# Side Chains at a Helical Site: A Nanobody and a WXG100 Protein

A tryptophan stands out among the many charged side chains of this helical binding site. The target is a WXG100 family type VII secretion target from Streptomyces, possibly just one domain of it, and the binder is a nanobody.

Target sequence: MSHTFEELVAKQRAADEAHTRVEQLRETYGPPAQERWTGTQSGTYETALRAWRDLARDLQTALSEYASEAGRPRPEIETEVERAARSGPADGGAPGTDGA

Starting nanobody: EVQLVESGGGVVQPGGSLRLSCAASGFRFSRRIMYWYRQAAGIERELIAAISPLGDTLYVDSVKGRFTISRDNSENTMYLQMNSLRAEDTGLYYCARAIDVLNFTLSPDVEIDSWGQGTLVTVSS

Predicted complex (target, then binder):
């Protein structure tokens, strides 16, 4: 196997964190608009967006490779990995945040 | 199990409005590119609108300015607000999930891995 399930979960969490960063920037700066954002805000947003895109691509590639090697549909693997990533690493001390 | 369930279709007069919903379950809806397609009798399914995980939207020319796609990630639901409806808008409307999480486009090469069952919209006098 080129990947382990635990590696996929880690990649999922990294992509989720990057996505959350992009969402936070949109909340802080307001919806993207040509005239609202400063050059610095636009640069910060674009950097966060690229980071998310890179992590999401890495995850997508790994999911496809894992699914192919396991002989299983990628959507099934995706659902399992997403569920595991939401549960946190064996730490029940604080309530997890549901995906939305 | 991935499920997409459309609702909100019906019969409406020309110039009228309808709001379609697509309830999603079994996956992280907030992370996926989603599409609306429609299909008139005897015609191939036609992509009409797209929405990214972050809420960016794309529309084909035939619906631009009349239809608005939106999503509520907290409710795992996508919407299509259809205004100024015309007879040629009649058809089955499908929500669809793109297999690729990054490629946000209206290209006919878009690959869909999950479809809803469709909701019927009829625009007639």
């Amino acid at each position: 196997m080129s990947h382990t399930f635990e590696e996929l979960v880690a990649k999922q969490r990294a992509a989720d964190e990057a996505h959350t960063r992009v969402e936070q920037l949109r909340e802080t700066y307001g919806p993207p608009a040509q005239e609202r954002w400063t050059g610095t805000q636009s640069g910060t947003y674009e950097t966060a967006l690229r980071a998310w895109r890179d992590l999401a691509r890495d995850l997508q590639t790994a999911l496809s490779e894992y699914a192919s090697e396991a002989g299983r549909p990628r959507p099934e693997i995706e659902t399992e990995v997403e569920r595991a990533a939401r549960s946190g690493p064996a730490d029940g001390g604080a309530p997890g945040t549901d995906g939305a | 199990e991935v499920q997409l369930v459309e609702s909100g279709g019906g019969v409406v007069q020309p110039g009228g409005s309808l709001r379609l919903s697509c309830a999603a379950s079994g996956f992280r809806f907030s992370r996926r590119i989603m599409y609306w397609y429609r299909q008139a009798a005897g015609i191939e399914r036609e992509l009409i609108a797209a929405i990214s995980p972050l809420g960016d939207t794309l529309y084909v020319d035939s619906v631009k300015g009349r239809f608005t796609i939106s999503r509520d990630n907290s409710e795992n639901t996508m919407y299509l607000q259809m205004n100024s409806l015309r007879a040629e808008d009649t058809g089955l409307y499908y929500c669809a999930r793109a297999i690729d999480v990054l490629n946000f486009t209206l290209s006919p090469d878009v690959e869909i891995d999950s479809w809803g069952q469709g909701t019927l919209v009829t625009v007639s006098s």

All structures and binding outcomes here are computed predictions, and none has been measured. Each variant makes one replacement in the running best, which at first is the starting nanobody. Numbering is sequential along each chain and follows no antibody scheme.

## 1. Arg32→Tyr

Problem: Up, down, or flat: where does predicted binding go after Arg32→Tyr?

Solution: Down. In the binder's CDR1 loop, Arg32 forms a salt bridge with target Glu78, despite lying near the target's similarly charged Arg74. Tyrosine removes both attraction and repulsion, and no reliable pose emerges. The attraction may matter more, and arginine stays.

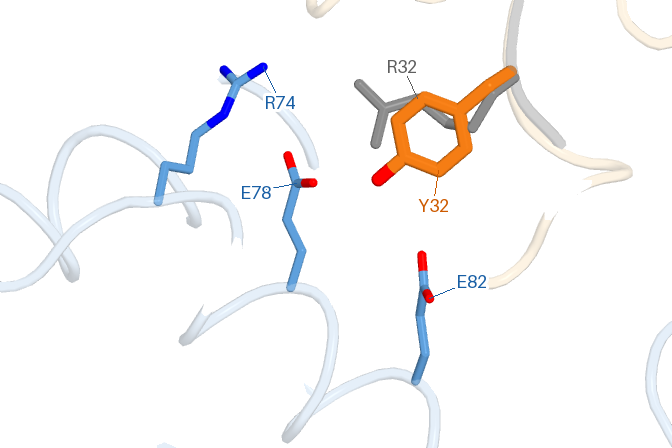
Arg32→Tyr is laid onto the earlier pose, with the old side chain gray, the new one orange, and target Arg74, Glu78 and Glu82 blue. Dashes in these pictures mark polar contacts in a single prediction; the text follows the consensus of the predictions, so the two can differ.

## 2. Ser30→Phe

Problem: Does Ser30→Phe confer improved recognition of the target?

Solution: No, predicted recognition worsens. Ser30 in CDR1 only grazes target His19, and with phenylalanine the binder cannot be placed confidently. There may be too little room for a ring, so we keep serine.

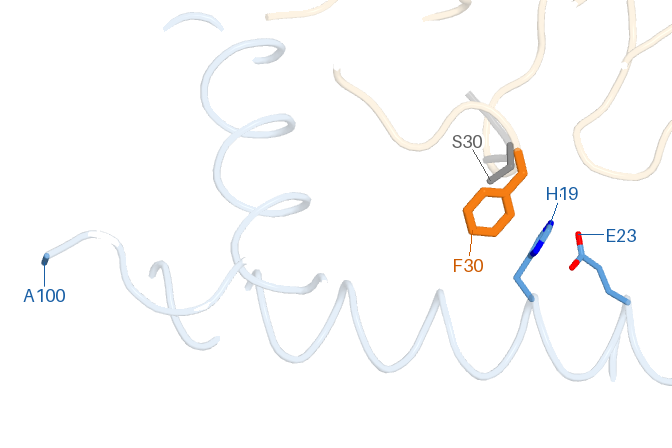
Ser30→Phe is shown with target His19, Glu23 and Ala100.

## 3. Arg28→Leu

Problem: Could Arg28→Leu weaken the interaction with the target?

Solution: Unlikely; it is predicted to strengthen it. Arg28 in CDR1 pairs with target Asp16 but sits near the target's positive Arg86. Leucine instead rests against target Glu82 and Arg86 and makes a backbone hydrogen bond with Glu82. Elsewhere, binder Ile99 loses its packing against target Arg74. The new contacts and the relief of repulsion appear to outweigh the losses, and Leu28 joins the running best.

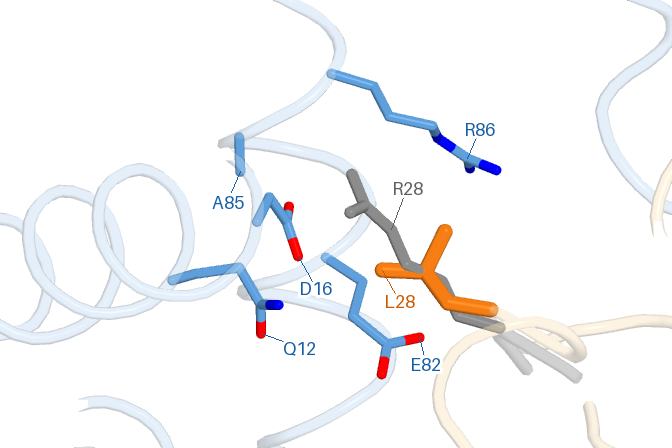
Arg28→Leu is shown with target Asp16, Glu82 and Arg86.

## 4. Asp56→Lys

Problem: If I may ask, does Asp56→Lys reduce how well the binder holds on?

Solution: Yes, the predicted hold is greatly reduced. Asp56 in CDR2 forms a salt bridge with target Arg26, whereas the lysine variant finds no convincing pose. Reversing the charge probably turns attraction into repulsion. Aspartate remains.

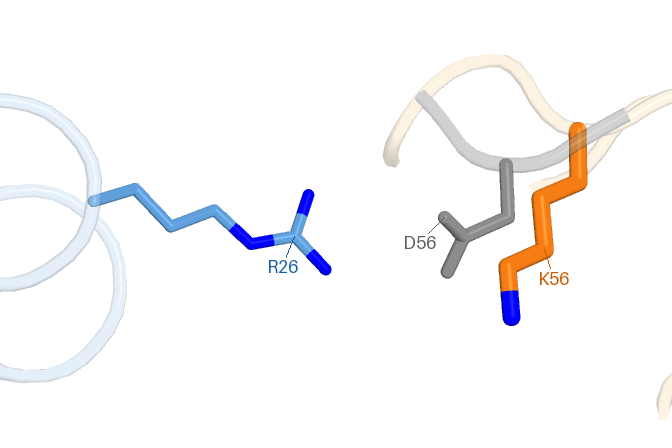
Asp56→Lys is shown with target Arg26.

## 5. Arg32→Gln

Problem: After Arg32→Gln, is predicted binding up, down, or flat?

Solution: Far down. Glutamine is polar and flexible, but it lacks the charge that pairs binder Arg32 with target Glu78, and the modelled complex becomes uncertain. Polarity alone seems insufficient here, and the running best is unchanged.

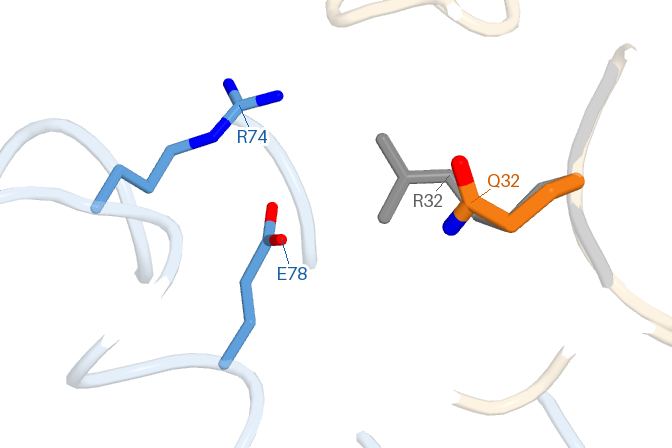
Arg32→Gln is laid onto the earlier pose beside target Arg74 and Glu78.

## 6. Leu54→Phe

Problem: Does Leu54→Phe improve recognition of the target?

Solution: Yes, predicted recognition improves greatly. Leu54 in CDR2 lies against target His19, Val22 and Arg26, with a backbone hydrogen bond to Arg26. Phenylalanine keeps all of this and also reaches target Glu23, Leu49 and Trp52. Its broad ring plausibly covers a partly hydrophobic patch that leucine cannot span. We carry Phe54 forward.

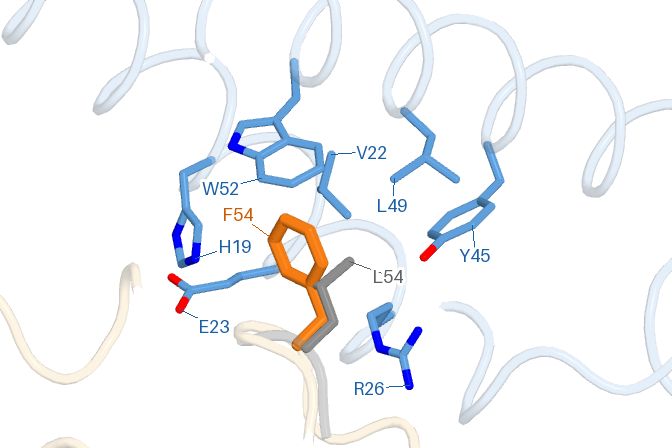
Leu54→Phe is shown with target His19, Val22, Glu23, Arg26, Leu49 and Trp52.

## 7. Arg32→Pro

Problem: Could Arg32→Pro weaken the interaction?

Solution: Yes, it is expected to weaken it severely, and no dependable pose results. Proline cannot replace the salt bridge to target Glu78 and may also distort CDR1. Three quite different neutral replacements all lose ground, which points to the missing charge as a shared cause. Arg32 stays.

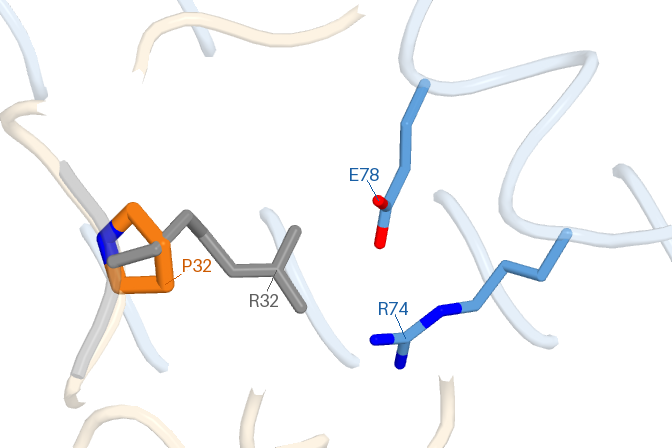
Arg32→Pro is shown with target Arg74 and Glu78.

## 8. Ile99→Asp

Problem: Would you say that Ile99→Asp loosens the binder's hold?

Solution: No, the predicted hold is about the same. Ile99 in CDR3 makes a backbone hydrogen bond with target Arg74. Aspartate keeps it and adds a salt bridge to the same residue. The cost of stripping water from the charges may cancel their attraction. We retain isoleucine.

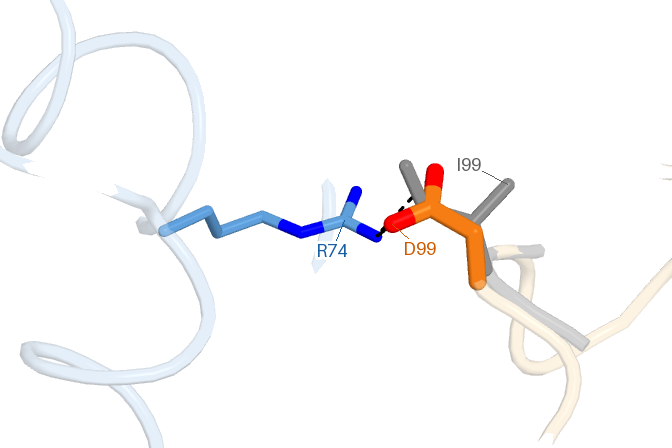
Ile99→Asp is shown with target Arg74.

## 9. Arg31→Pro

Problem: Up, down, or flat: what does Arg31→Pro do to predicted binding?

Solution: Sharply down. Arg31 in CDR1 lies against target Asp16 and His19, forming a salt bridge with the first and a hydrogen bond with the second. Proline keeps only the His19 packing.

Elsewhere, binder Pro53 meets target Trp52, binder Asn73 gains a hydrogen bond to target Glu23, and binder Arg32 is no longer close to target Arg74. These shifts apparently cannot repay the lost polar contacts, so Arg31 remains.

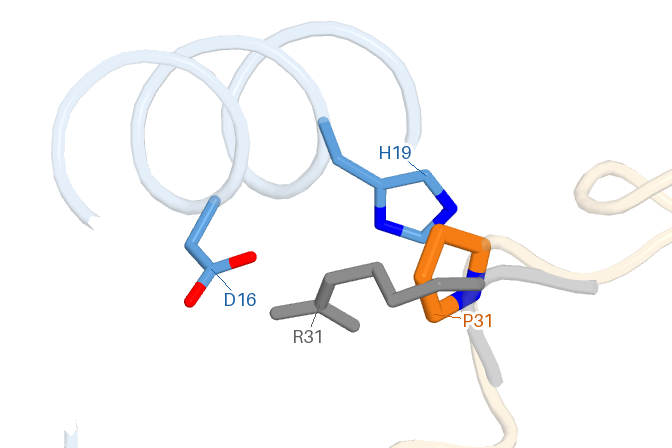
Arg31→Pro is shown with target Asp16 and His19.

## 10. Asp56→Asn

Problem: Does Asp56→Asn confer better recognition?

Solution: No; predicted recognition is essentially unaffected. Asparagine gives up the salt bridge and merely brushes target Arg26. Compare this with lysine: the bridge seems dispensable, while a positive charge facing that arginine seems costly. With nothing gained, we keep Asp56.

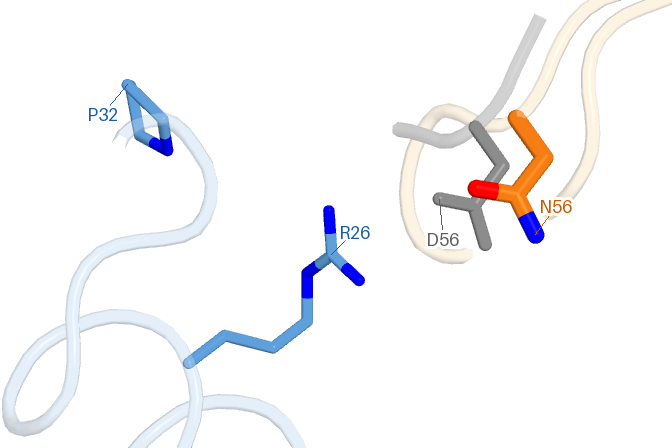
Asp56→Asn is shown with target Arg26 and Pro32.

## 11. Asp100→Leu

Problem: Might Asp100→Leu weaken the interaction?

Solution: Yes, the modelled interaction is much weaker, with no trustworthy pose. In the running best, Asp100 of CDR3 only skims target Gln60 and Arg74, so its direct contacts do not explain the loss. It may help to shape the loop, and it stays.

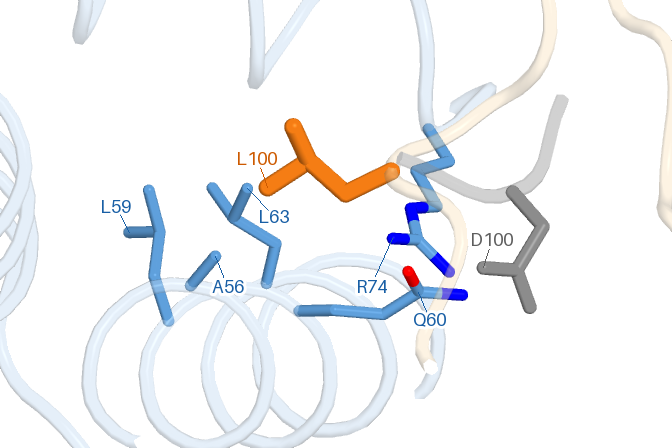
Asp100→Leu is shown with target Ala56, Leu59, Gln60, Leu63 and Arg74.

## 12. Leu102→Val

Problem: May I ask whether Leu102→Val reduces the binder's hold?

Solution: No, the computed hold hardly changes. Both side chains at this CDR3 position nestle against target Trp52, Arg53, Ala56 and Arg57, so the smaller hydrophobic group appears sufficient. The running best keeps leucine.

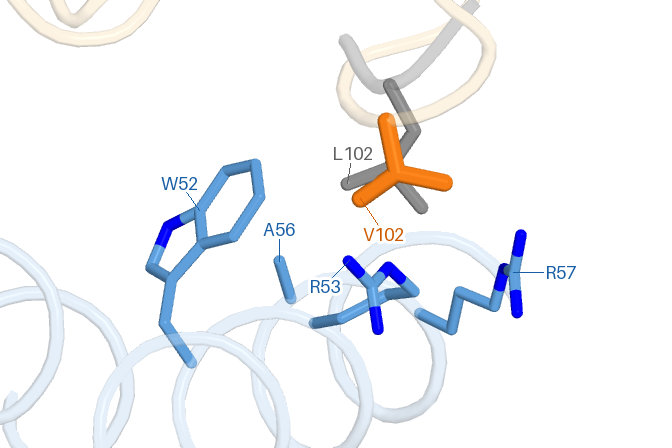
Leu102→Val is shown with target Trp52, Arg53, Ala56 and Arg57.

## 13. Gly55→Ala

Problem: Is predicted binding up, down, or flat after Gly55→Ala?

Solution: Flat. Neither residue at this CDR2 position makes lasting contact with the target, and the loop seems to accommodate the extra methyl group. Glycine remains.

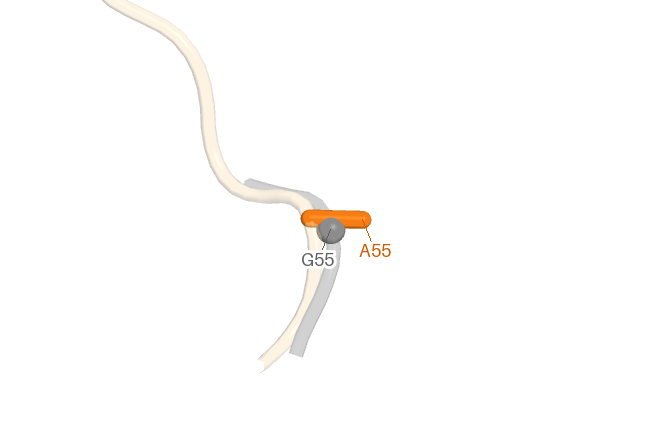
Gly55→Ala is shown with no target residue near enough to draw.

## 14. Asp100→Thr

Problem: Does Asp100→Thr improve recognition?

Solution: No, predicted recognition worsens greatly. Threonine still grazes target Gln60, though no longer Arg74, and its neighbours change more. Binder Val101 loses its backbone hydrogen bond to target Gln60 and picks up target Trp52, while binder Leu102 loses its packing against target Trp52 and Arg53. Together with the leucine variant, this suggests that aspartate helps to position CDR3. We keep Asp100.

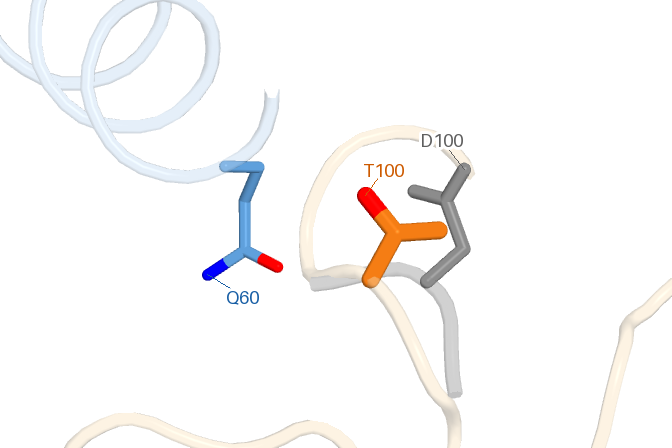
Asp100→Thr is shown with target Gln60.

## 15. Leu28→Val

Problem: Could Leu28→Val weaken the interaction?

Solution: Yes, it is predicted to weaken it greatly. Valine preserves both the packing and the backbone hydrogen bond with target Glu82, so the contacts leave this result unexplained. Shorter reach or branching close to the backbone might be responsible. Leu28 stays.

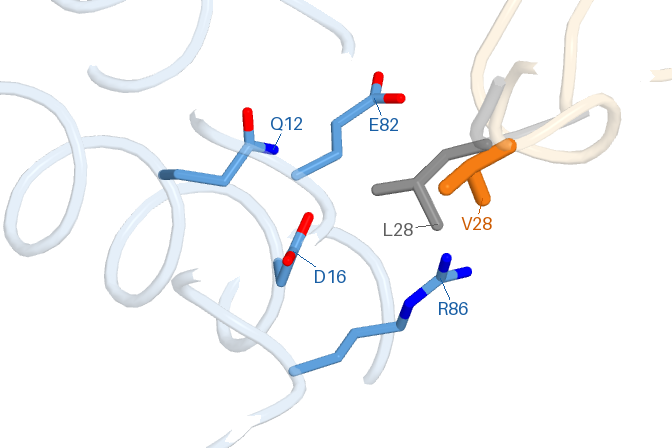
Leu28→Val is shown with target Gln12, Asp16, Glu82 and Arg86.

## 16. Pro53→Ser

Problem: If you don't mind my asking, does Pro53→Ser reduce the binder's hold?

Solution: No, the predicted hold becomes firmer. Pro53 in CDR2 scarcely reaches target His19, whereas serine both packs against it and forms a hydrogen bond with it. Binder Arg31 also gains a hydrogen bond to target Thr20 and a salt bridge to target Glu23, although binder Ser30 loses a backbone hydrogen bond to His19. A hydroxyl group and a freer backbone may let both loops settle more favorably. Ser53 is carried forward.

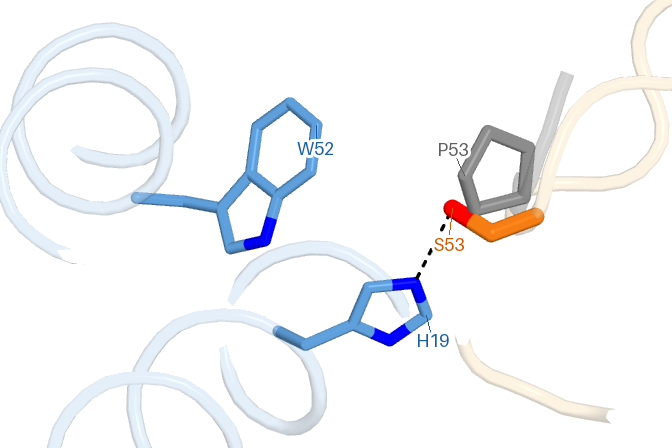
Pro53→Ser is shown with target His19 and Trp52.

## The resulting design

The best design overall combines Arg28→Leu, Leu54→Phe and Pro53→Ser. It is predicted to bind far better than the starting nanobody, and its interface is modelled with confidence.

Final sequence: EVQLVESGGGVVQPGGSLRLSCAASGFLFSRRIMYWYRQAAGIERELIAAISSFGDTLYVDSVKGRFTISRDNSENTMYLQMNSLRAEDTGLYYCARAIDVLNFTLSPDVEIDSWGQGTLVTVSS

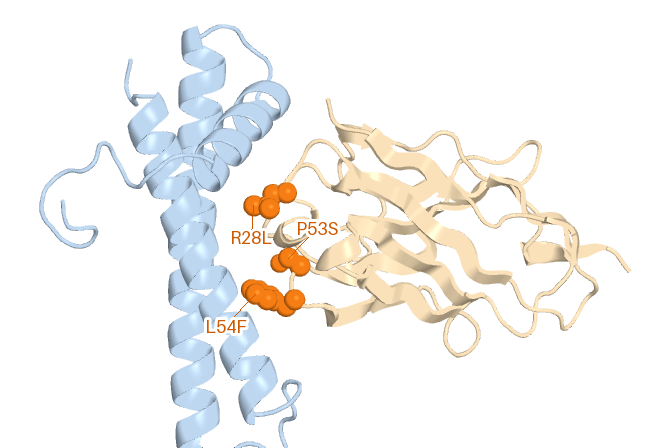
The final complex shows the target in pale blue and the binder in pale orange, with side chains that differ from the start as orange spheres.

## What this target wants from a binder

The predictions favor three hydrophobic contacts. Binder position 54 prefers phenylalanine to leucine against target His19, Val22, Glu23, Arg26 and Trp52. Position 28 prefers leucine to arginine or valine beside target Glu82. Position 102 accepts either leucine or valine against the helix bearing target Trp52.

Around these, they favor matched polar groups. Binder Arg31 pairs with target Asp16 and Glu23, binder Arg32 pairs with target Glu78, and binder Ser53 offers a small polar partner to target His19. Binder Arg97 also bridges to Glu78, and binder Gly26 and Val101 make backbone hydrogen bonds with target Thr79 and Gln60, though no variant tests these three positions.

In the binder, the predictions argue against neutral replacements at 32, proline at 31, a bulky ring at 30 and a positive charge at 56. They also favor keeping Asp100, which has little contact with the target but may hold its neighbours in place.